User: The target is a phage N-6-adenine-methyltransferase from Gammaproteobacteria.

Target sequence: MMTKDSYRTPRPVFDYYHQTYNFALDTAASEHNALLPYFITEQENTHEVDWFAAAGCNQGRYAWTNPPYSNIGPFVDTAIKWQAKGFGCVMLVMMDQSVGWYKRAIQHCQEVHLVIGGRLAFINPVTNEPANGNNKGSMFLVFHPYGRPCEPRYSHVERDALMLGVEGCIKSEEAA

Starting minibinder: QRELRELFRRLGLDPDEVLSDPGLRDPDYTQEVIARGKAKLPRESYEKFRLALRKLRWEFRQR

Here is the predicted structure of the unmutated complex.
């Protein structure tokens, strides 16, 4: 049975955030689905890899993370670790404020973007098409390089704007 | 790229096969090549090897 752990980010959603953050690294990708030239695979294990070495950089950049939803906690902890070393992260996760990883995440991230106006449909790796069945909303956790523990700023992002990619990002900034 | 080809040979791989169109398009083959590098190369050499191969594969796929 195919699990949602292997489901991929819709390209426009990545492009929306890539416009702002210019990601240097995808921390949870494969040779089949990479959205960036540099990434960390399950076999390589993002929790044991030096993010600067994996991205080929030595100064604060941002990583993109769409972790396996059955195991988000370790990815949050690893993002916090690299944030302290100057590597930021934008992480796409399910909305679930009652779990331990959420509590740890909001103690360290600076922004939480809540997806409104609909649910994201992730890409089924077998059909290569958007899939239904996401029973939770989505949010983005933004860990700025060297960010200090603080109460994050909460904001909303329109599902339809995300799905327009770069253009959606530009229009959202103009409306603000 | 000449340094990368030498590393392929040291790993017992044919550089022409690894860098061929079928080779660069095959994600499973790429995973195996990188895994062999991890198993046999010193850490720093492996990290550079991985970056170089992924950059070449990315550039190839963008054409």
């Amino acid at each position: 049975m195919m699990t949602k752990d292997s489901y991929r980010t819709p390209r426009p959603v990545f492009d929306y955030y890539h416009q702002t953050y210019n990601f240097a690294l995808d921390t949870a990708a494969s040779e089949h689905n990479a959205l960036l030239p540099y990434f960390i695979t399950e076999q390589e294990n993002t929790h044991e890899v030096d993010w600067f070495a994996a991205a080929g950089c030595n100064q604060g950049r941002y990583a993109w993370t769409n972790p396996p939803y059955s195991n988000i906690g370790p990815f949050v902890d690893t993002a916090i670790k690299w944030q302290a070393k100057g590597f930021g992260c934008v992480m796409l996760v399910m909305m679930d404020q009652s779990v331990g990883w959420y509590k740890r995440a909001i103690q360290h991230c600076q922004e939480v973007h809540l997806v409104i106006g609909g649910r994201l449909a992730f890409i089924n790796p077998v059909t290569n098409e958007p899939a239904n069945g996401n029973n939770k909303g989505s949010m983005f956790l933004v860990f700025h390089p060297y960010g200090r523990p603080c109460e994050p700023r909460y904001s909303h992002v329109e599902r339809d704007a995300l799905m327009l990619g770069v253009e959606g990002c530009i229009k959202s900034e103009e409306a603000a | 790229q000449r340094e990368l080809r030498e590393l392929f040979r040291r790993l017992g791989l044919d550089p022409d096969e690894v860098l061929s169109d079928p080779g660069l398009r095959d994600p499973d083959y790429t995973q195996e090549v990188i895994a062999r590098g991890k198993a046999k190369l010193p850490r720093e050499s492996y990290e550079k090897f991985r970056l170089a191969l992924r950059k070449l594969r990315w550039e190839f796929r963008q054409r």

Expert: Structures and changes in binding alike come from computer prediction, not from laboratory measurement.

User: The first trial is p.Tyr46Phe, in the binder's fifth helix, where the tyrosine only grazes target Glu44. What happens?

Expert: It is predicted to weaken binding. Phe46 keeps no steady contact with the target. The missing hydroxyl probably matters, since it offers a polar partner to a carboxylate that a bare ring cannot. The starting design remains the parent sequence, the one each new trial builds on.

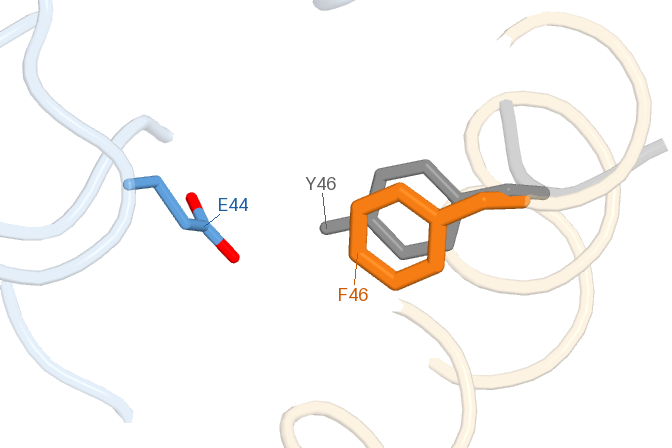
The binder's p.Tyr46Phe beside target Glu44, with the old side chain gray, the new one orange and the target blue. The close-ups each come from a single predicted structure, whose polar contacts are dashed; the text follows the consensus of the predictions, so the two can differ.

User: What about p.Arg54Lys, p.Lys55Glu, p.Arg57Gln and p.Arg61Lys, all in that helix? Arg54 forms salt bridges with target Glu31 and Glu44, packs against Phe39 and hydrogen-bonds to its backbone. Lys55 lies against target Tyr38. Arg57 binds both the carboxylate and the backbone of target Glu31, which Arg61 brushes.

Expert: Predicted affinity is far lower, and no reliable binding mode emerges. Removing three arginines and adding an acid probably suits this acidic surface poorly, though no single substitution can be blamed.

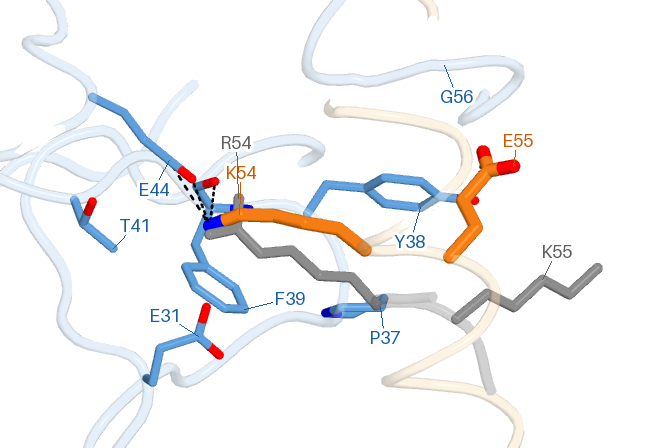
Binder substitutions p.Arg54Lys and p.Lys55Glu with target Glu31, Tyr38, Phe39 and Glu44.

User: And p.Lys38Arg, in the fourth helix? The lysine just reaches target Gln43 and Glu44.

Expert: This variant is expected to be a stronger binder and becomes the parent sequence. Arg38 hydrogen-bonds to the backbone of target Gln43 and rests against Glu44. Its longer reach and broad guanidinium group likely turn a glancing contact into a firm one.

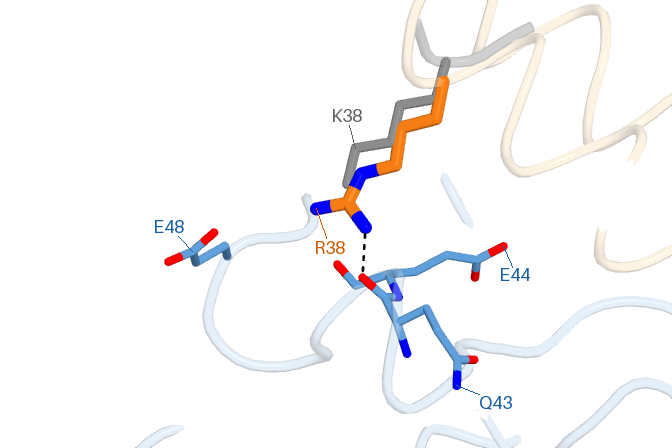
The binder's p.Lys38Arg near target Gln43, Glu44 and Glu48.

User: Next come p.Arg10Glu, p.Pro27Gly, p.Gln31Glu and p.Arg38Lys. Arg10, in the first helix, has no lasting target contact. In the fourth, Pro27 sits against target Glu31 and His32, Gln31 skims target Glu31 and Gln43, and Arg38 holds Gln43 and Glu44. How does the set fare?

Expert: It is predicted to diminish binding sharply. The binder shifts, and none of the four new residues holds a steady contact. Binder Asp28, Thr30 and Leu51 lose target His32, Glu31 and Tyr38, respectively. Meanwhile Lys55 meets target Pro37, and Trp58 hydrogen-bonds to the backbone of Ala34 and Leu36. The fourth helix seems to lose its grip, so the parent sequence stays.

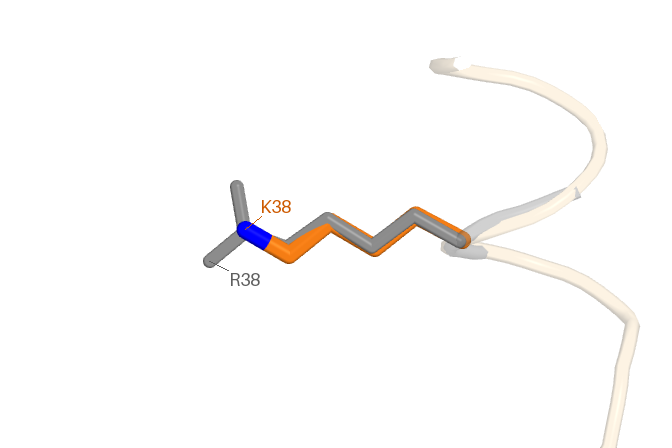
The binder's p.Arg38Lys, with the old binder laid onto the new pose and no target residue near enough to draw.

User: What do p.Gln31Glu, p.Gly37Ala, p.Ser45Asp and p.Glu47Asn do together? Gln31 lightly touches target Glu31 and Gln43, Gly37 and Ser45 make no steady contact, and Glu47, in the fifth helix, leans on target Ala53.

Expert: They are predicted to strengthen binding, and all four enter the parent sequence. Binder Glu31 now packs against target Glu31, Asn47 only grazes Ala53, and Ala37 and Asp45 remain without steady contacts. Alanine may stabilize the fourth helix better than glycine, but the contacts offer no clear explanation, and this trial cannot divide the credit.

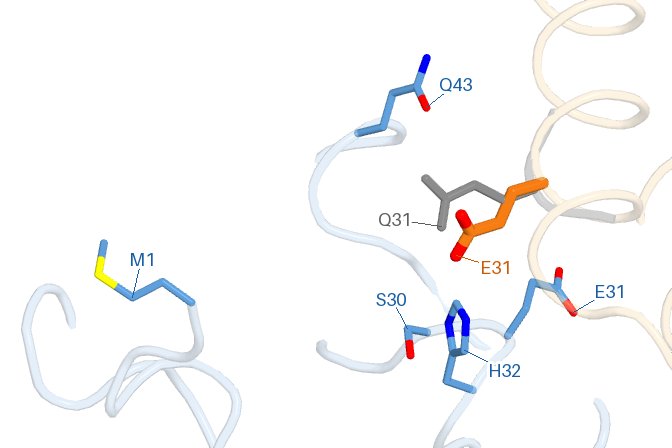
The binder's p.Gln31Glu among target Ser30, Glu31, His32 and Gln43.

User: What about p.Pro27Gly alone? The proline ring lies against target Glu31 and His32.

Expert: The variant is expected to be a much weaker binder, with no dependable placement on the target. Glycine has no side chain to lay against those residues, and its flexibility may loosen this end of the fourth helix.

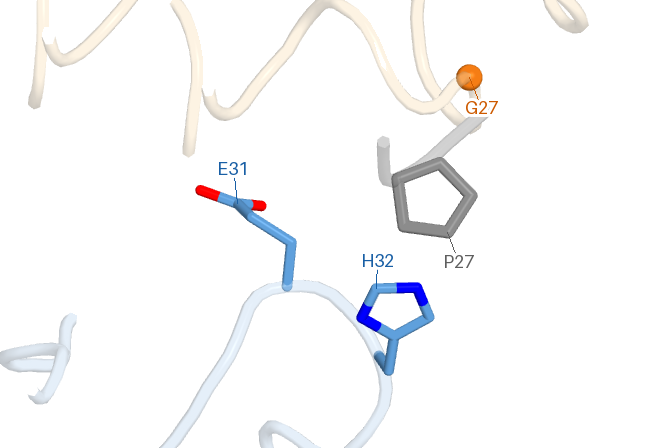
The binder's p.Pro27Gly by target Glu31 and His32, with the variant laid onto the earlier design's pose.

User: And p.Thr30Ala, one helical turn along, where threonine also packs against target Glu31?

Expert: Predicted affinity is essentially unchanged, and the parent sequence keeps threonine. Ala30 makes the same contact, suggesting that a methyl group suffices here. Binder Arg57 loses its hydrogen bond to the backbone of target Glu31, at no apparent cost.

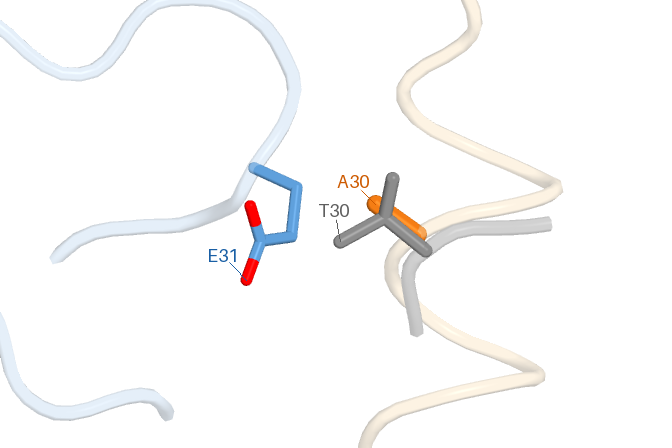
The binder's p.Thr30Ala next to target Glu31.

User: The next trial combines p.Glu31Lys, p.Ile34Val, p.Ala35Glu and p.Lys55Tyr. Binder Glu31 rests on target Glu31, Ile34 brushes target Glu31 and Glu44, Ala35 brushes Gln43, and Lys55 lies against Tyr38. What is the result?

Expert: Together they are predicted to weaken binding greatly, leaving no trustworthy pose. An acid at 35 might be repelled near target Glu44, or a ring at 55 might crowd Tyr38, but these possibilities cannot be separated from the other changes.

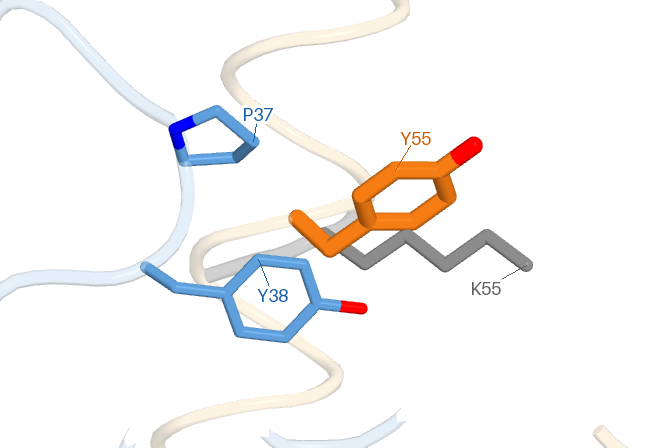
The binder's p.Lys55Tyr beside target Pro37 and Tyr38.

User: How about p.Arg54Asn? That arginine bridges target Glu31 and Glu44 and contacts Phe39, including its backbone.

Expert: Predicted affinity falls steeply, and the binder finds no convincing position. Asparagine is neutral and probably too short to span the two carboxylates. Since one substitution is enough to do this, Arg54 looks like a central anchor.

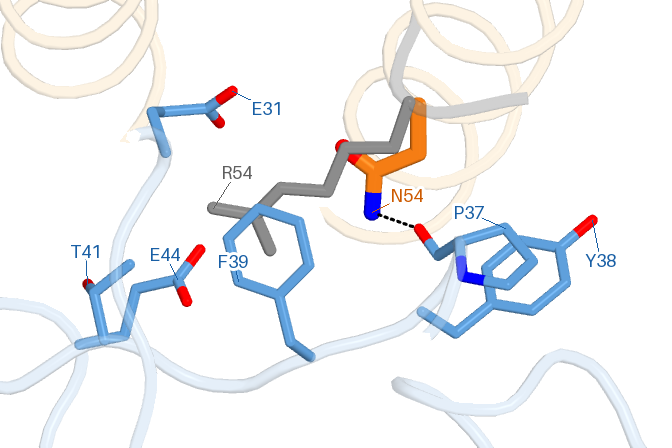
The binder's p.Arg54Asn with target Glu31, Phe39 and Glu44.

User: What does p.Arg38Lys do by itself? In this parent sequence, the arginine hydrogen-bonds to the backbone of target Gln43.

Expert: It is predicted to diminish binding, so arginine stays. Lys38 merely skims target Gln43 and Glu44, without the hydrogen bond. Both side chains are positive, so the preference probably reflects arginine's reach and bonding geometry.

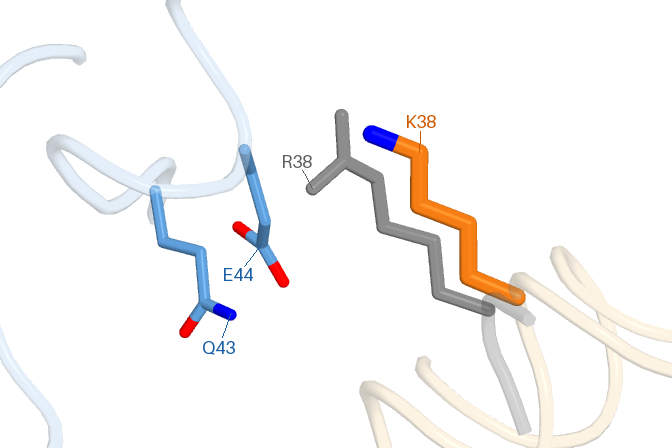
The binder's p.Arg38Lys near target Gln43 and Glu44.

User: Consider p.Glu31Lys, p.Arg38His, p.Leu51Ile and p.Lys55Gln. Binder Glu31 meets target Glu31, Arg38 bonds to Gln43, Leu51 sits against Tyr38 and Gly56, and Lys55 also touches Tyr38. What follows?

Expert: A far weaker binder is expected, with no well-defined complex. Histidine probably cannot match arginine's reach, and isoleucine branches closer to the backbone than leucine, which could disturb the fit against target Tyr38. The individual costs are unknown.

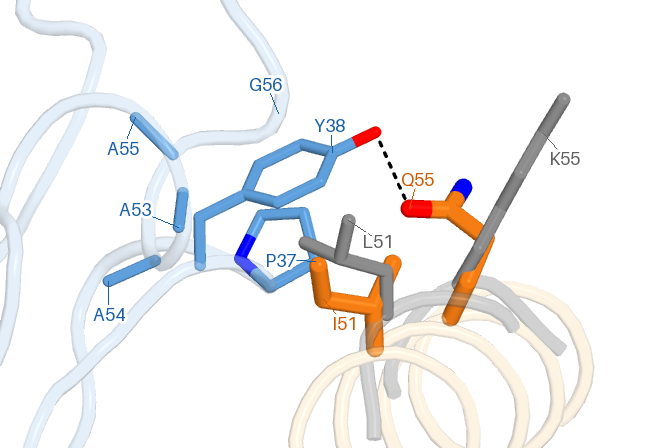
Binder substitutions p.Leu51Ile and p.Lys55Gln near target Tyr38, Ala53 and Gly56.

User: And p.Pro27Gly, p.Asp28Gly, p.Ile34Ala and p.Trp58Phe? Pro27 contacts target Glu31 and His32, Asp28 hydrogen-bonds to His32, and Ile34 grazes target Glu31 and Glu44. Trp58, in the fifth helix, covers the target's loop residues Leu35, Leu36 and Pro37.

Expert: The combination is predicted to weaken binding severely, and its placement is uncertain. Phenylalanine would cover less of that hydrophobic loop, and glycine cannot reproduce the aspartate's side-chain bond. However, Gly27 alone already has a similar effect, so this says little about the other positions.

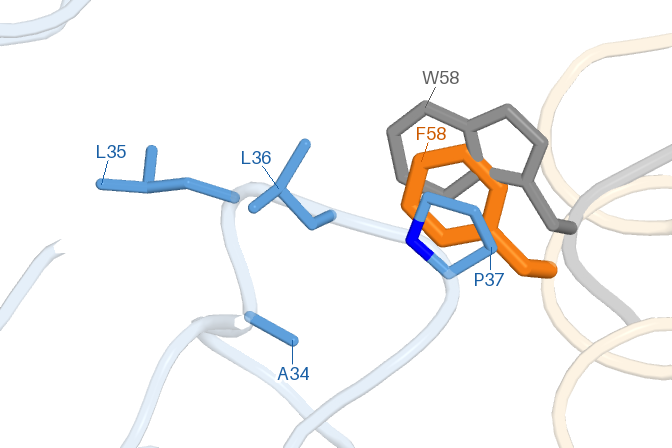
The binder's p.Trp58Phe against target Ala34, Leu35, Leu36 and Pro37.

User: What about p.Leu51Met, p.Arg54Lys, p.Lys55His and p.Arg57Lys? Leu51 and Lys55 share target Tyr38, with Leu51 also touching Gly56. Arg54 ties together target Glu31, Phe39 and Glu44, and Arg57 binds target Glu31.

Expert: Predicted affinity is much lower, with no credible pose. The lysines preserve the charge at 54 and 57, but one amino group cannot easily serve several partners as a guanidinium can. That is a plausible cause, though the changes facing target Tyr38 may contribute.

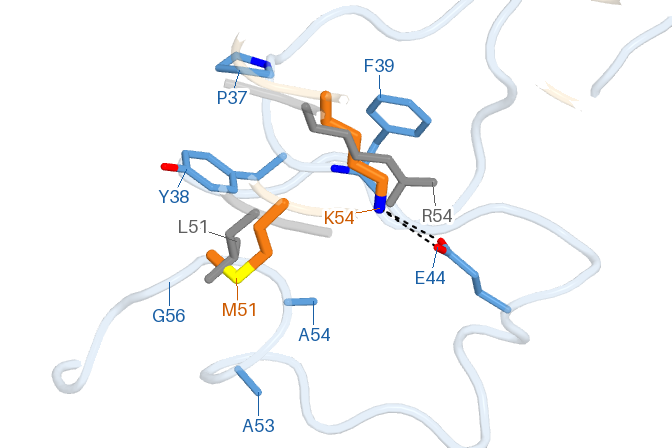
Binder substitutions p.Arg54Lys and p.Leu51Met with target Tyr38, Phe39, Glu44 and Gly56.

User: What happens with p.Glu31Gln? The binder's glutamate currently packs against target Glu31.

Expert: Restoring glutamine is predicted to weaken binding, so glutamate stays. Gln31 only brushes target Glu31 and Gln43, although binder Leu51 gains a contact with Ala55. This suggests that Glu31 contributes to the earlier gain from four substitutions. Its closer packing may help, but the contacts do not explain why an acid is preferred beside another acid.

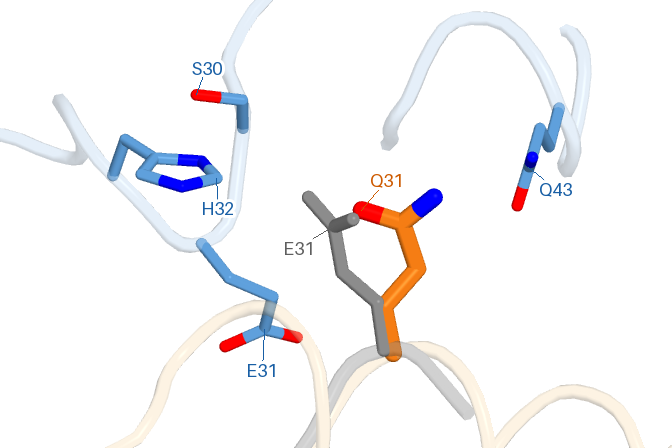
The binder's p.Glu31Gln among target Ser30, Glu31, His32 and Gln43.

User: Next are p.Tyr46Leu, p.Arg54Glu, p.Lys55Leu and p.Arg61Met. In this parent sequence, Tyr46 hydrogen-bonds to target Glu44 and Arg61 to the backbone of Ala34. Arg54 bridges target Glu31 and Glu44, and Lys55 rests on Tyr38. How do they fare?

Expert: They are predicted to diminish binding drastically, and no clear binding mode remains. Glu54 would put a negative charge between two target carboxylates, while Leu46 and Met61 lack side-chain hydrogen-bond donors. The charge reversal is a likely culprit, though it is not isolated here.

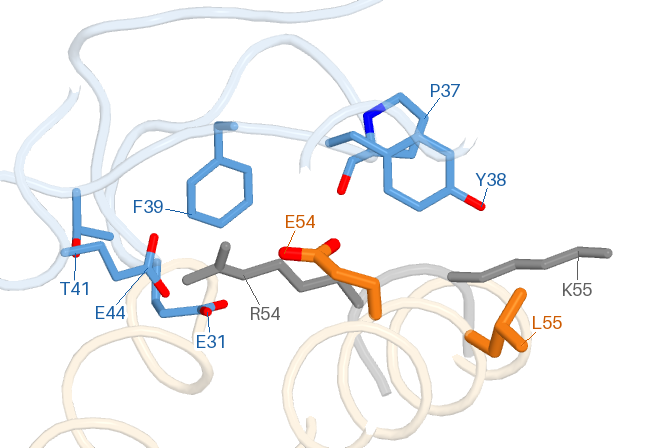
Binder substitutions p.Arg54Glu and p.Lys55Leu near target Glu31, Tyr38 and Glu44, with the variant laid onto the earlier design's pose.

User: And p.Pro27Asn, p.Glu31Thr, p.Tyr46Ser and p.Arg57Lys? Binder Pro27, Glu31 and Arg57 all contact target Glu31, Pro27 also meets His32, and Tyr46 bonds to Glu44.

Expert: This design is expected to be a far weaker binder, without a reliable pose. Three contacts around target Glu31 change at once, and serine's hydroxyl probably falls short of Glu44. Any of these could contribute.

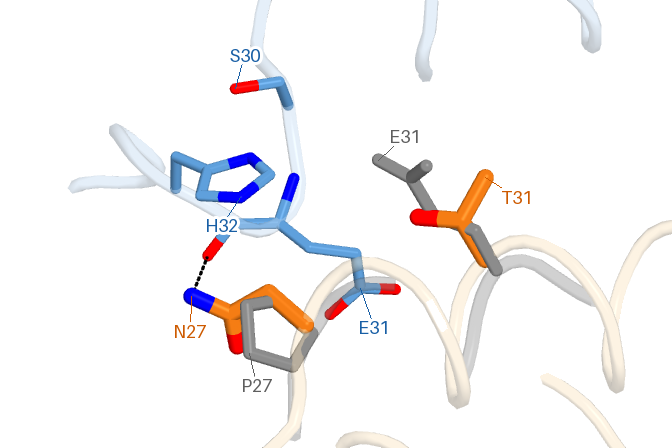
Binder substitutions p.Pro27Asn and p.Glu31Thr by target Ser30, Glu31 and His32.

User: What about p.Pro22Ala, p.Pro27Ala, p.Thr30Ala and p.Ile34Met? Pro22, in the third helix, has no steady target contact. Pro27 lies against target Glu31 and His32, Thr30 against Glu31, and Ile34 skims Glu31 and Glu44.

Expert: These are predicted to boost binding, and all four join the parent sequence. Each new residue has much the same contacts as its predecessor, so position 27 apparently does not require a ring. The gains lie elsewhere: binder Arg38 packs against target Gln43, Tyr46 packs against Glu44, and Arg50 forms a salt bridge with Glu44. The helices may settle more favorably, but no one substitution can take the credit.

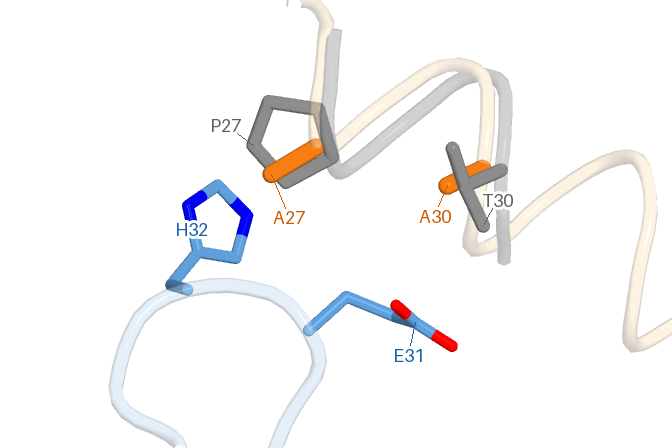
Binder substitutions p.Pro27Ala and p.Thr30Ala beside target Glu31 and His32.

User: What does p.Glu31Phe do, replacing the binder's glutamate that rests on target Glu31?

Expert: Predicted affinity drops sharply. The binder adopts a different pose, with Phe31 against target Pro37. The bulky ring probably fits poorly at the original polar site and favors a hydrophobic neighbor, so the parent sequence keeps glutamate.

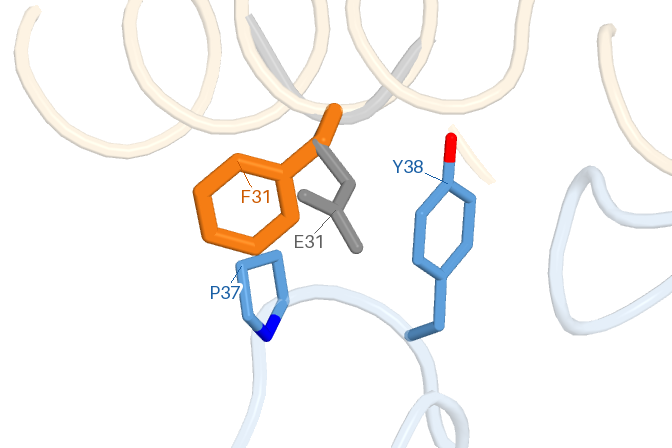
The binder's p.Glu31Phe near target Pro37 and Tyr38, with the old binder laid onto the new pose.

User: Which design comes out best, and what does this target want from a binder?

Expert: The best carries p.Pro22Ala, p.Pro27Ala, p.Thr30Ala, p.Gln31Glu, p.Ile34Met, p.Gly37Ala, p.Lys38Arg, p.Ser45Asp and p.Glu47Asn. Its interface is confidently modelled, and its predicted affinity is far higher than the starting design's.

Final sequence: QRELRELFRRLGLDPDEVLSDAGLRDADYAEEVMARARAKLPREDYNKFRLALRKLRWEFRQR

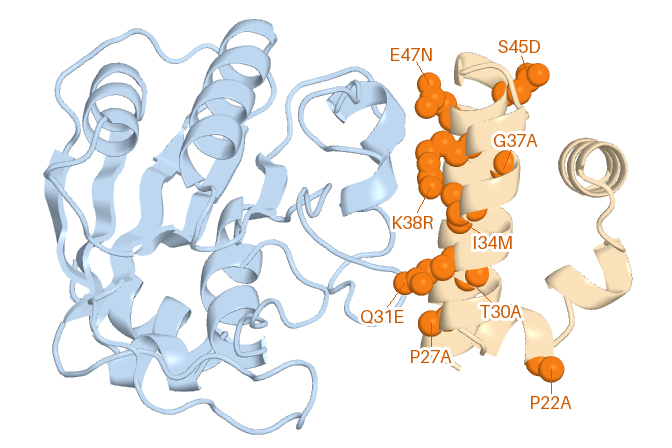
The whole final complex, with the target pale blue, the binder pale orange and side chains that differ from the start as orange spheres.

The predictions favor long hydrogen-bond donors around target Glu31 and Glu44. Binder Arg54 bridges both, supported by Arg57 at Glu31 and by Arg50 and Tyr46 at Glu44. Arginine is also preferred to lysine at 38, against target Gln43 and Glu44.

Along the fourth helix, compact side chains suit binder positions 27 and 30, Asp28 bonds to target His32, and glutamate is the best residue tried at 31. In the fifth, Leu51 and Lys55 pack against target Tyr38 while Trp58 covers Leu35, Leu36 and Pro37. Positions 28, 50, 51, 55, 57 and 58 are never varied alone, so their requirements are less certain.

Above all, the predictions favor keeping the binder's Arg54, avoiding glycine at 27 and phenylalanine at 31, and preserving both the guanidinium at 38 and the tyrosine hydroxyl at 46.